# Shaping a Minibinder for a PRC-Barrel Protein

The target was a PRC-barrel domain-containing protein from Sphingomonadaceae, and the sequence used may represent a single domain of it.

Target sequence: MTDIVSEYRHDLIASDRVEGTVVYNRQGDKLGKISHFMVDKRSGQVRYALLSFGGFLGMGHVHYPLPWSMLAYDTDKGGYVIELAREVLEQAPHYLDEDRPAFDDAYGRNVYQYYGLIYPW

The starting design was a helical minibinder of 67 residues: QDEEAKELFKSYLKRLAKVPDDREKFLEVLKEMAHGAPPDFGAYAERLKYLRENKPEKFKALISKFQ

This is the structural model for those sequences.
Amino acid sequence: MTDIVSEYRHDLIASDRVEGTVVYNRQGDKLGKISHFMVDKRSGQVRYALLSFGGFLGMGHVHYPLPWSMLAYDTDKGGYVIELAREVLEQAPHYLDEDRPAFDDAYGRNVYQYYGLIYPW
Amino acid sequence: QDEEAKELFKSYLKRLAKVPDDREKFLEVLKEMAHGAPPDFGAYAERLKYLRENKPEKFKALISKFQ
Repeated sequence: MTDIVSEYRHDLIASDRVEGTVVYNRQGDKLGKISHFMVDKRSGQVRYALLSFGGFLGMGHVHYPLPWSMLAYDTDKGGYVIELAREVLEQAPHYLDEDRPAFDDAYGRNVYQYYGLIYPW
Repeated sequence: QDEEAKELFKSYLKRLAKVPDDREKFLEVLKEMAHGAPPDFGAYAERLKYLRENKPEKFKALISKFQ
């Protein structure tokens, strides 16, 4: 079954199609969904994909900002795959809806440093 | 999977609701909660600790729903 509705080149995804896309680990466990991108206004590059889950019983969602380069799209799963150990994600920078950070450069450097990446902005 | 996580989280809230004024027992439940699955339980434990310490009226309103 091939469902090619070619509005796009195969190497592109519309930003509104990224929203709600599932993120998996390599074992196939669902980690959450992408809530949205945080895009650098000047370069147009994506600084973060927000991995989000929760929203239980009146509590807000939890958001984990991920450097975009950590995600690989998997056409068979129809979603993104990231290789993270459970304990890495458990200790990762995150926030609840109520406590959204300013996303300044200090915050971005902290997020990228946690994942062992250089913050290029 | 989501339904199991919701029931587990609800059980933690019920336990917290039984000990709203006992800081030691409250922190014990939070520690168990933070090591449970999924990872968002740790973030919620941090939020509940913050509310109890800094916004006790909001904490009590939240917990009263589970008594």

The site on the target included a loop rich in glycine and hydrophobic residues, running from G54 to G60, and strands bearing L31, F53, V62 and Y64. Polar and charged side chains, among them R86, E90, H94, E98 and D99, also lay within it.

All structures and outcomes were computed rather than measured, with the effect of each substitution inferred from a predicted model of the complex. The starting design, which could not be placed reliably on the target, served as the first running best.

1. Adding L13R to the binder was predicted to weaken binding. Neither version had a dependable pose, so contacts could not explain the loss. A charged arginine may have been a poor replacement for leucine in the packing of helix 1, and the starting design was retained.

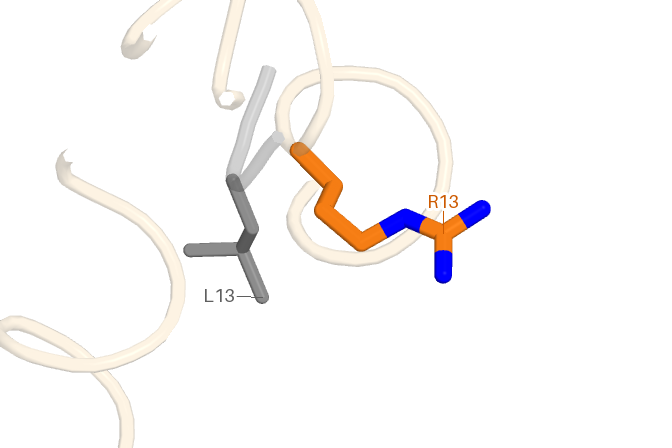
L13R is shown with the old side chain in gray and the new in orange, while target residues, blue in other close-ups, are too distant to appear. Each close-up shows one of several predicted models, with close polar atoms joined by dashes; a bond that most other predictions lack is treated as absent in the text.

2. It seemed from the prediction that Y44S left affinity for the target lower. Serine kept a hydroxyl at this position in helix 3 but gave up the aromatic ring. No interface could be assigned before or after, and the substitution was dropped.

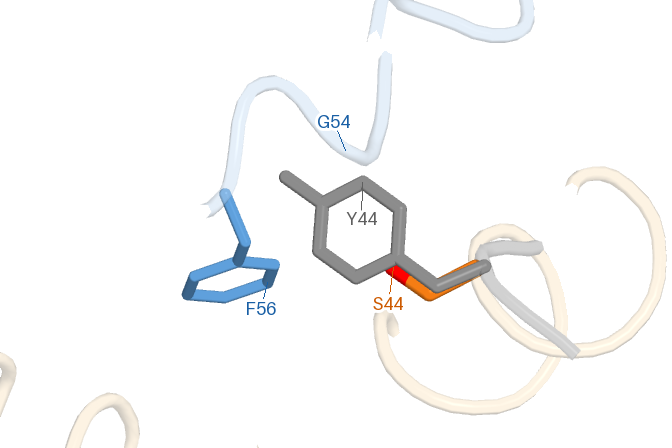
Y44S is shown near target G54 and F56, with the old binder overlaid on the new pose.

3. F9Y+D40P+A43I had a neutral influence on predicted binding. The variant did take up a defined pose, in which binder Y9 lay against target F56, L57 and M59 and hydrogen-bonded to the L57 backbone. Binder P40 met target F53 and V62, while I43 met target V62, Y64, H94 and L96. These plausible contacts brought no clear advantage, and the starting design remained the running best.

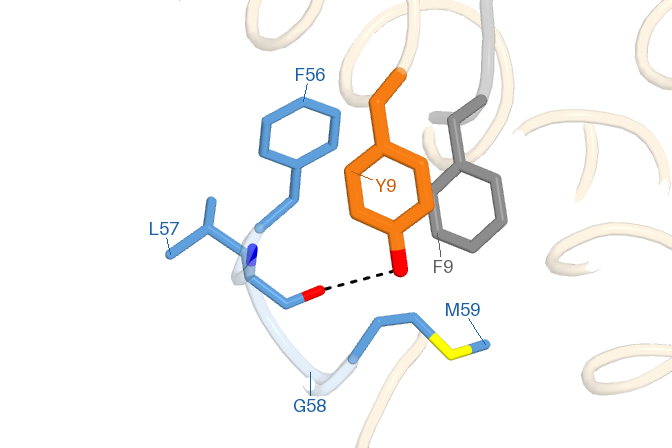
F9Y is shown beside target F56, L57, G58 and M59.

4. For F9L+A43N, predicted affinity went down. The pair removed an aromatic ring from helix 1 and put asparagine, a poorer helix former than alanine, into helix 3. Without a reliable pose or separate variants, neither could be singled out, and both were discarded.

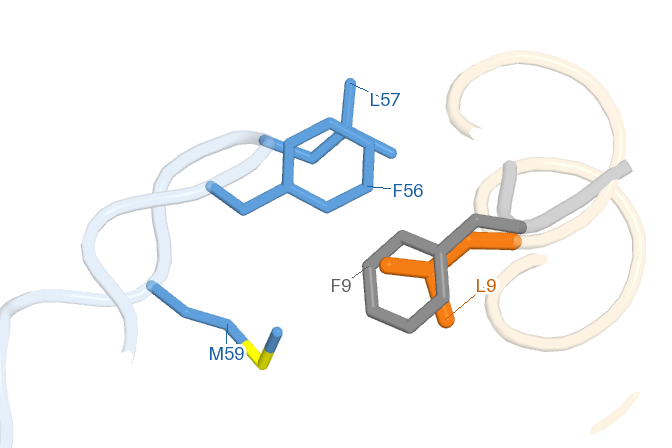
F9L is shown near target F56, L57 and M59, with the old binder overlaid on the new pose.

5. Adding F66I was expected to make binding no different. This position in helix 4 stayed hydrophobic, and the binder's placement stayed uncertain, leaving no contacts to compare. The substitution was not kept.

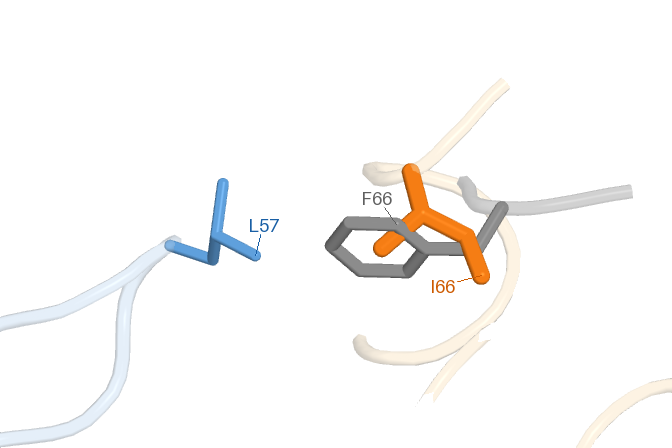
F66I is shown near target L57, with the old binder overlaid on the new pose.

6. Y44L appeared to leave modelled affinity lower. Again there was no trustworthy pose. However, both a small polar residue and a sizeable aliphatic one had now fallen short of tyrosine, which suggested that its ring, perhaps together with its hydroxyl, mattered. Binder Y44 was retained.

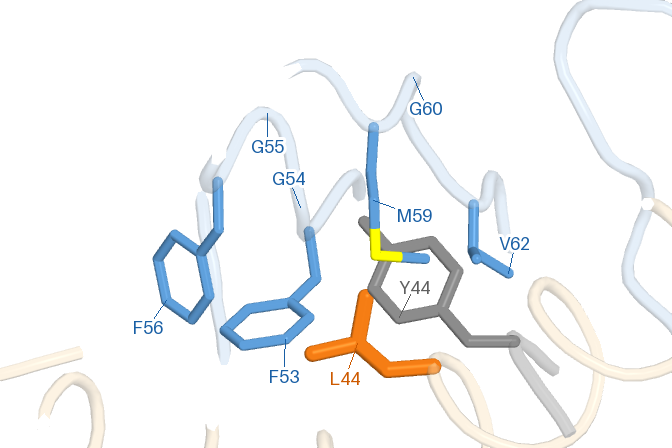
Y44L is shown among target F53, F56, M59, G60 and V62.

7. F41Y in helix 3 neither favored nor disfavored predicted binding. Adding a hydroxyl to the ring left the binder's position unresolved, and the running best was unchanged.

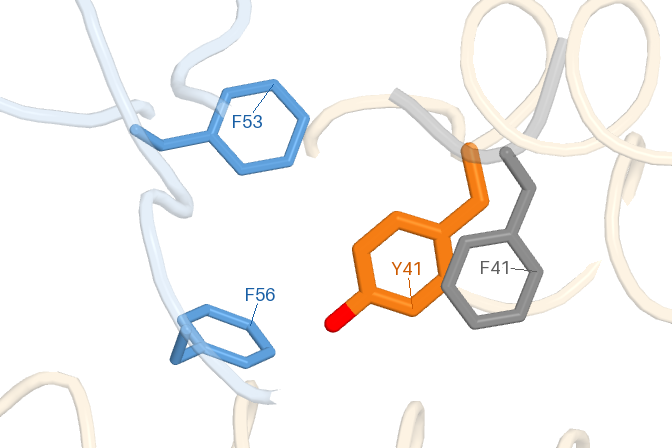
F41Y is shown beside target F53 and F56.

8. With P39Y, predicted affinity went up. The binder now had a defined pose, with Y39, near the beginning of helix 3, resting against target F53. Contact between the two aromatic side chains may have helped to settle the helix on the site. This variant became the running best.

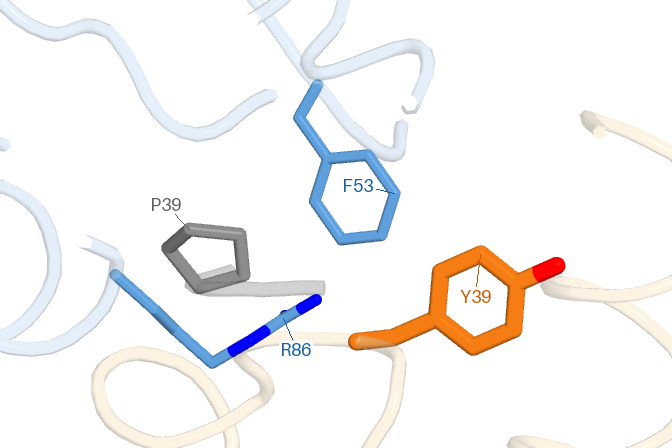
P39Y is shown near target F53 and R86, with the old binder overlaid on the new pose.

9. Adding Y44I+L62E was predicted to make binding much weaker. In the running best, binder Y44 nestled among target F53, G54, F56, M59, V62 and L96 and hydrogen-bonded to the backbone of F53, G55 and G60. Binder L62 only grazed target L57 and M59. The variant lost its defined pose and was rejected. An isoleucine side chain could not supply those hydrogen bonds, although placing glutamate near a hydrophobic loop may also have contributed.

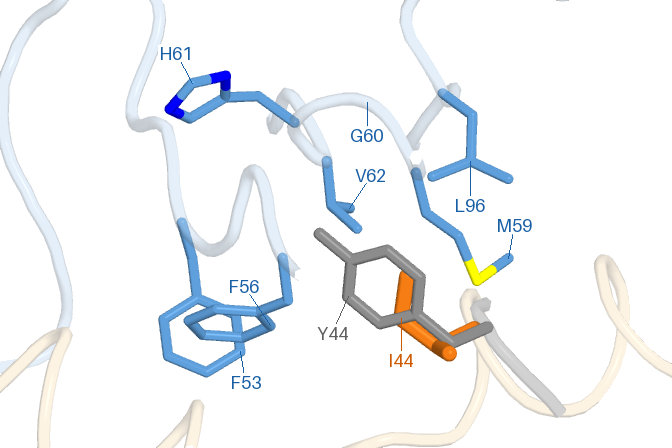
Y44I is overlaid on the earlier pose among target F53, F56, M59, G60, V62 and L96.

10. A37E seemed to leave computed affinity where it was. Binder A37, in the loop before helix 3, had made no consistent contact. Glutamate reached target R86 without forming a salt bridge, and the backbone of binder G36 gained a hydrogen bond to that arginine. Possibly offsetting this, binder D40 lost its hydrogen bond to target Y64, and binder R47 lost its packing against target E98. The variant was set aside.

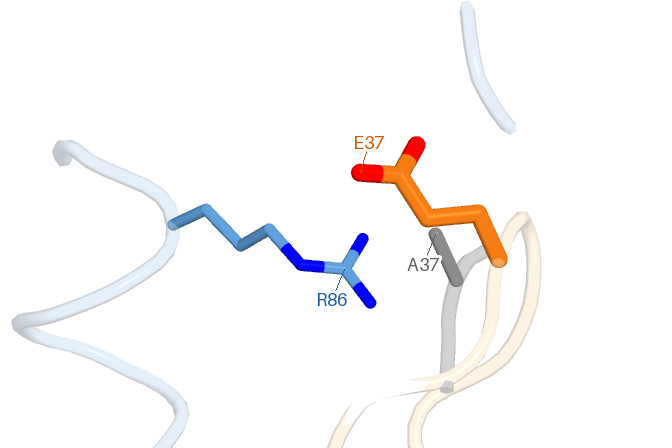
A37E is shown beside target R86.

11. Y39P+D40H, within the binding region, favored predicted binding. Binder D40 had hydrogen-bonded to target Y64 but sat near the like charge of target E90. Histidine instead bonded to the backbone of target L31 and fitted against L31, F53, Y64 and L89. At binder position 39, the restored proline exchanged contact with target F53 for R86, L89 and E90. Binder A43 and E46 also engaged target H94, though some packing on target F56 and M59 was lost. Relief of charge repulsion and a closer fit plausibly explained the gain, and the pair was carried forward together.

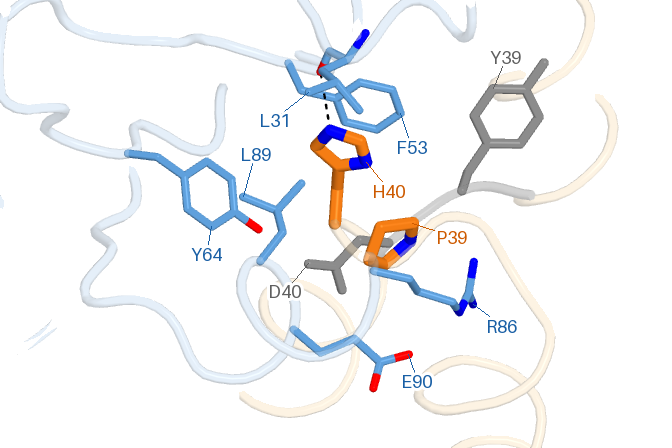
Y39P+D40H is shown with target L31, F53, Y64, R86, L89 and E90.

12. When A37E was made in this new background, predicted affinity rose. Alanine had offered only a backbone hydrogen bond to target R86, whereas glutamate lay against the arginine and formed a salt bridge with it. The same substitution had been neutral in variant 10, so its value apparently depended on the neighboring residues allowing the charges to pair. It joined the running best.

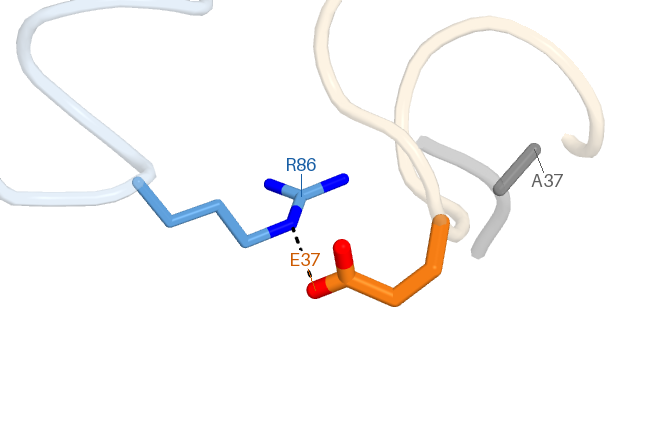
A37E is shown with target R86.

13. Adding R47Y+L62A was expected to weaken binding greatly. Binder R47 had lain against target M59, L96 and E98 and formed a salt bridge with E98. Tyrosine kept that packing and hydrogen-bonded to target E98 and the G60 backbone, but carried no charge. Binder A62 only brushed target M59. Elsewhere, binder K58 gained a salt bridge to target E98, while binder F9 and E37 lost packing on target L57 and R86, respectively. Losing the charge at position 47 was a possible cause, inseparable here from the smaller residue at 62. Neither substitution was kept.

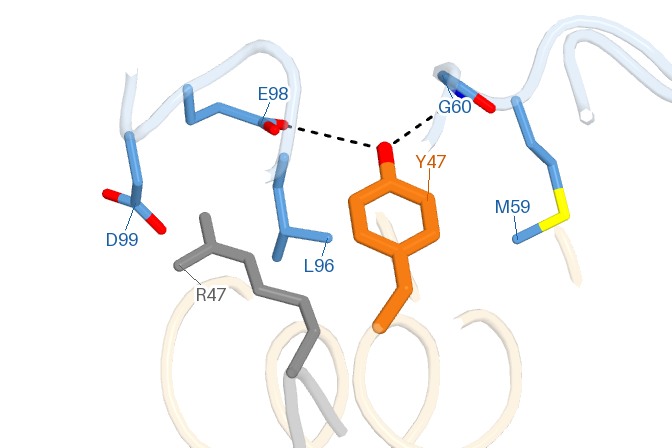
R47Y is shown among target M59, G60, L96, E98 and D99.

14. L13M+R47K appeared to leave predicted affinity much higher. Binder K47 preserved arginine's packing and formed salt bridges with both target E98 and D99. Binder M13 made no lasting contact where leucine had touched target L57, and binder K6, F9 and K10 also lost contact with that residue. Meanwhile, binder A5 and F41 gained contact with target F56, and binder Y44 bonded to the target V62 backbone. Fuller pairing with the acidic loop, a shift in helix 1, or both could have been responsible. Both substitutions were carried forward.

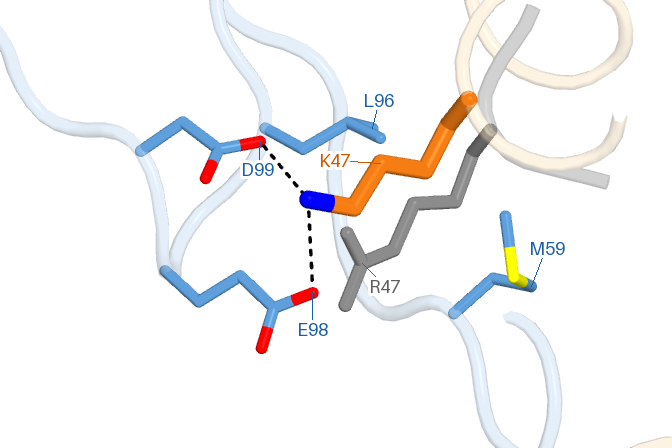
R47K is shown among target M59, L96, E98 and D99.

15. A5Y+G42F+L62I favored binding in the model. Binder Y5 met target F53, where alanine had met F56. Binder F42 reached target E90 and Q91 from a position that had lacked steady contact, and binder I62 kept leucine's contacts with target G58 and M59. Binder K65 also settled against target L57 and G58. The added rings probably buried more surface, and replacing glycine may have steadied helix 3, but no contribution was isolated. All three entered the running best.

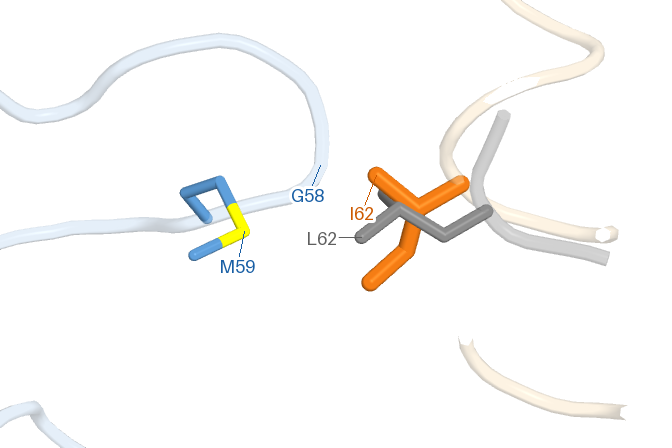
L62I is shown beside target G58 and M59.

16. For Y5A+E37P+H40A, predicted affinity fell. Binder A5 only skimmed target F53 and F56, and binder P37 offered a backbone hydrogen bond in place of the salt bridge to target R86. Binder A40 touched target F53 and V62 but lost histidine's contacts with L31, Y64 and L89. Any of these losses could have mattered, and the variant was discarded.

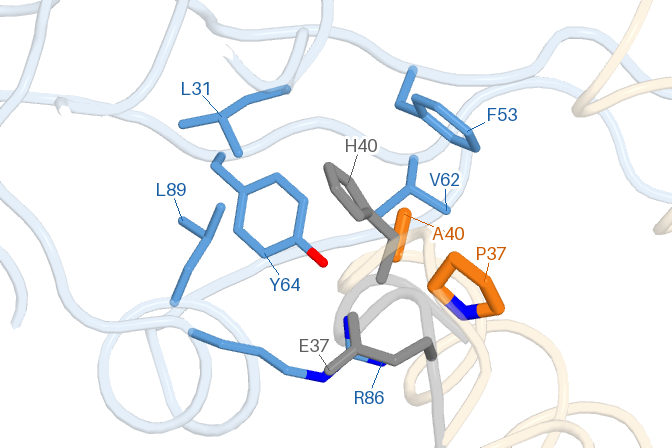
E37P+H40A is shown with target L31, F53, V62, Y64, R86 and L89.

17. Adding F9Y was predicted to leave binding about the same. Tyrosine kept phenylalanine's contacts with target F56 and M59, and both touched L57 and bonded to its backbone. Binder Y44 gained contact with target F53, while binder K6 lost contact with target F56. The new hydrogen bond may have done little more than repay the cost of removing water from its partners. The substitution was not adopted.

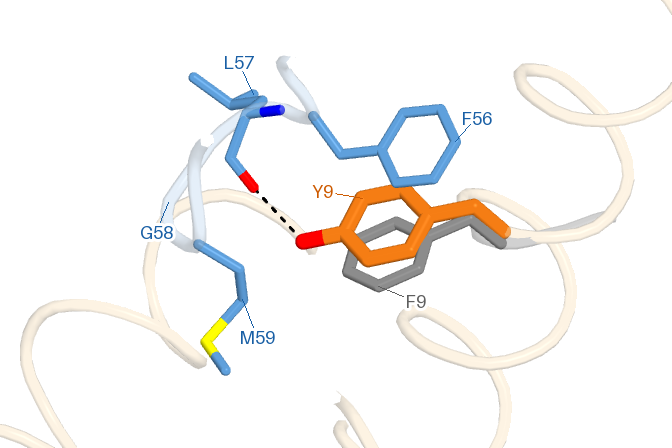
F9Y is shown with target F56, L57, G58 and M59.

18. H40A+I62L seemed to leave modelled affinity far lower. Binder A40 still touched target F53 and Y64 but lost the hydrogen bond to L31 and the packing against L31 and L89. Binder L62 kept target G58 but lost M59, and binder Y44 lost its bond to the target V62 backbone. Both variants containing H40A had fared worse, which pointed to a role for histidine, although neither tested it alone. The running best was retained.

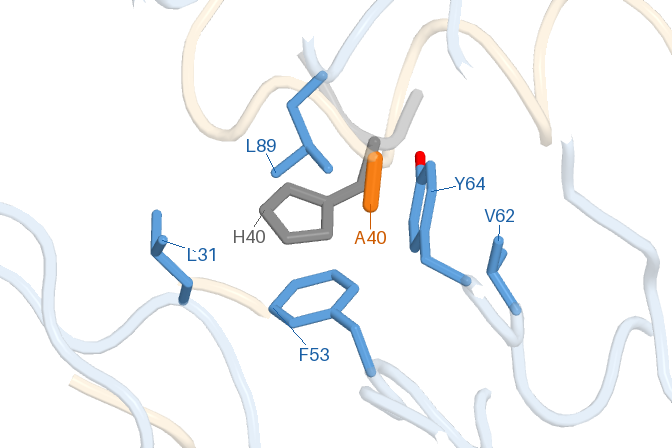
H40A is shown among target L31, F53, V62, Y64 and L89.

The best design overall was variant 15, which differed from the start by A5Y+L13M+A37E+D40H+G42F+R47K+L62I. Its interface was modelled with confidence, and it was predicted to bind far better than the starting design.

Final sequence: QDEEYKELFKSYMKRLAKVPDDREKFLEVLKEMAHGEPPHFFAYAEKLKYLRENKPEKFKAIISKFQ

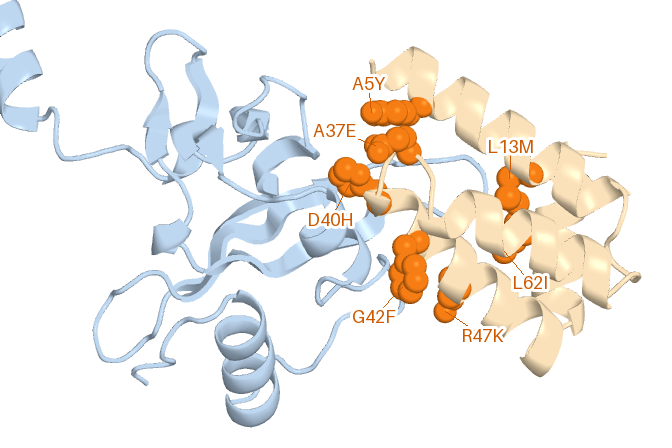
The final complex is shown with the target in pale blue, the binder in pale orange and the side chains that differ from the start as orange spheres.

Taken together, the predictions favored an interface carried by binder helix 3. Position 44 called for tyrosine, whose ring lay among target F56, M59, V62 and L96 and whose hydroxyl could bond to the target backbone. Histidine suited position 40, next to P39, where it combined packing with a hydrogen bond to target L31. Complementary charges flanked these residues, with glutamate at binder position 37 facing target R86 and lysine at 47 facing target E98 and D99. Aromatic side chains at binder positions 5, 9, 41 and 42, together with hydrophobic ones at 62 and 66, extended the contact over target F53, the glycine-rich loop and the helix bearing E90.

The predictions disfavored serine or leucine in place of binder Y44, and arginine at position 13. Combined variants also argued, less directly, against aspartate or alanine at 40, loss of the positive charge at 47, and a small or acidic residue at 62. Extra hydroxyl groups at positions 9 and 41 brought no predicted benefit.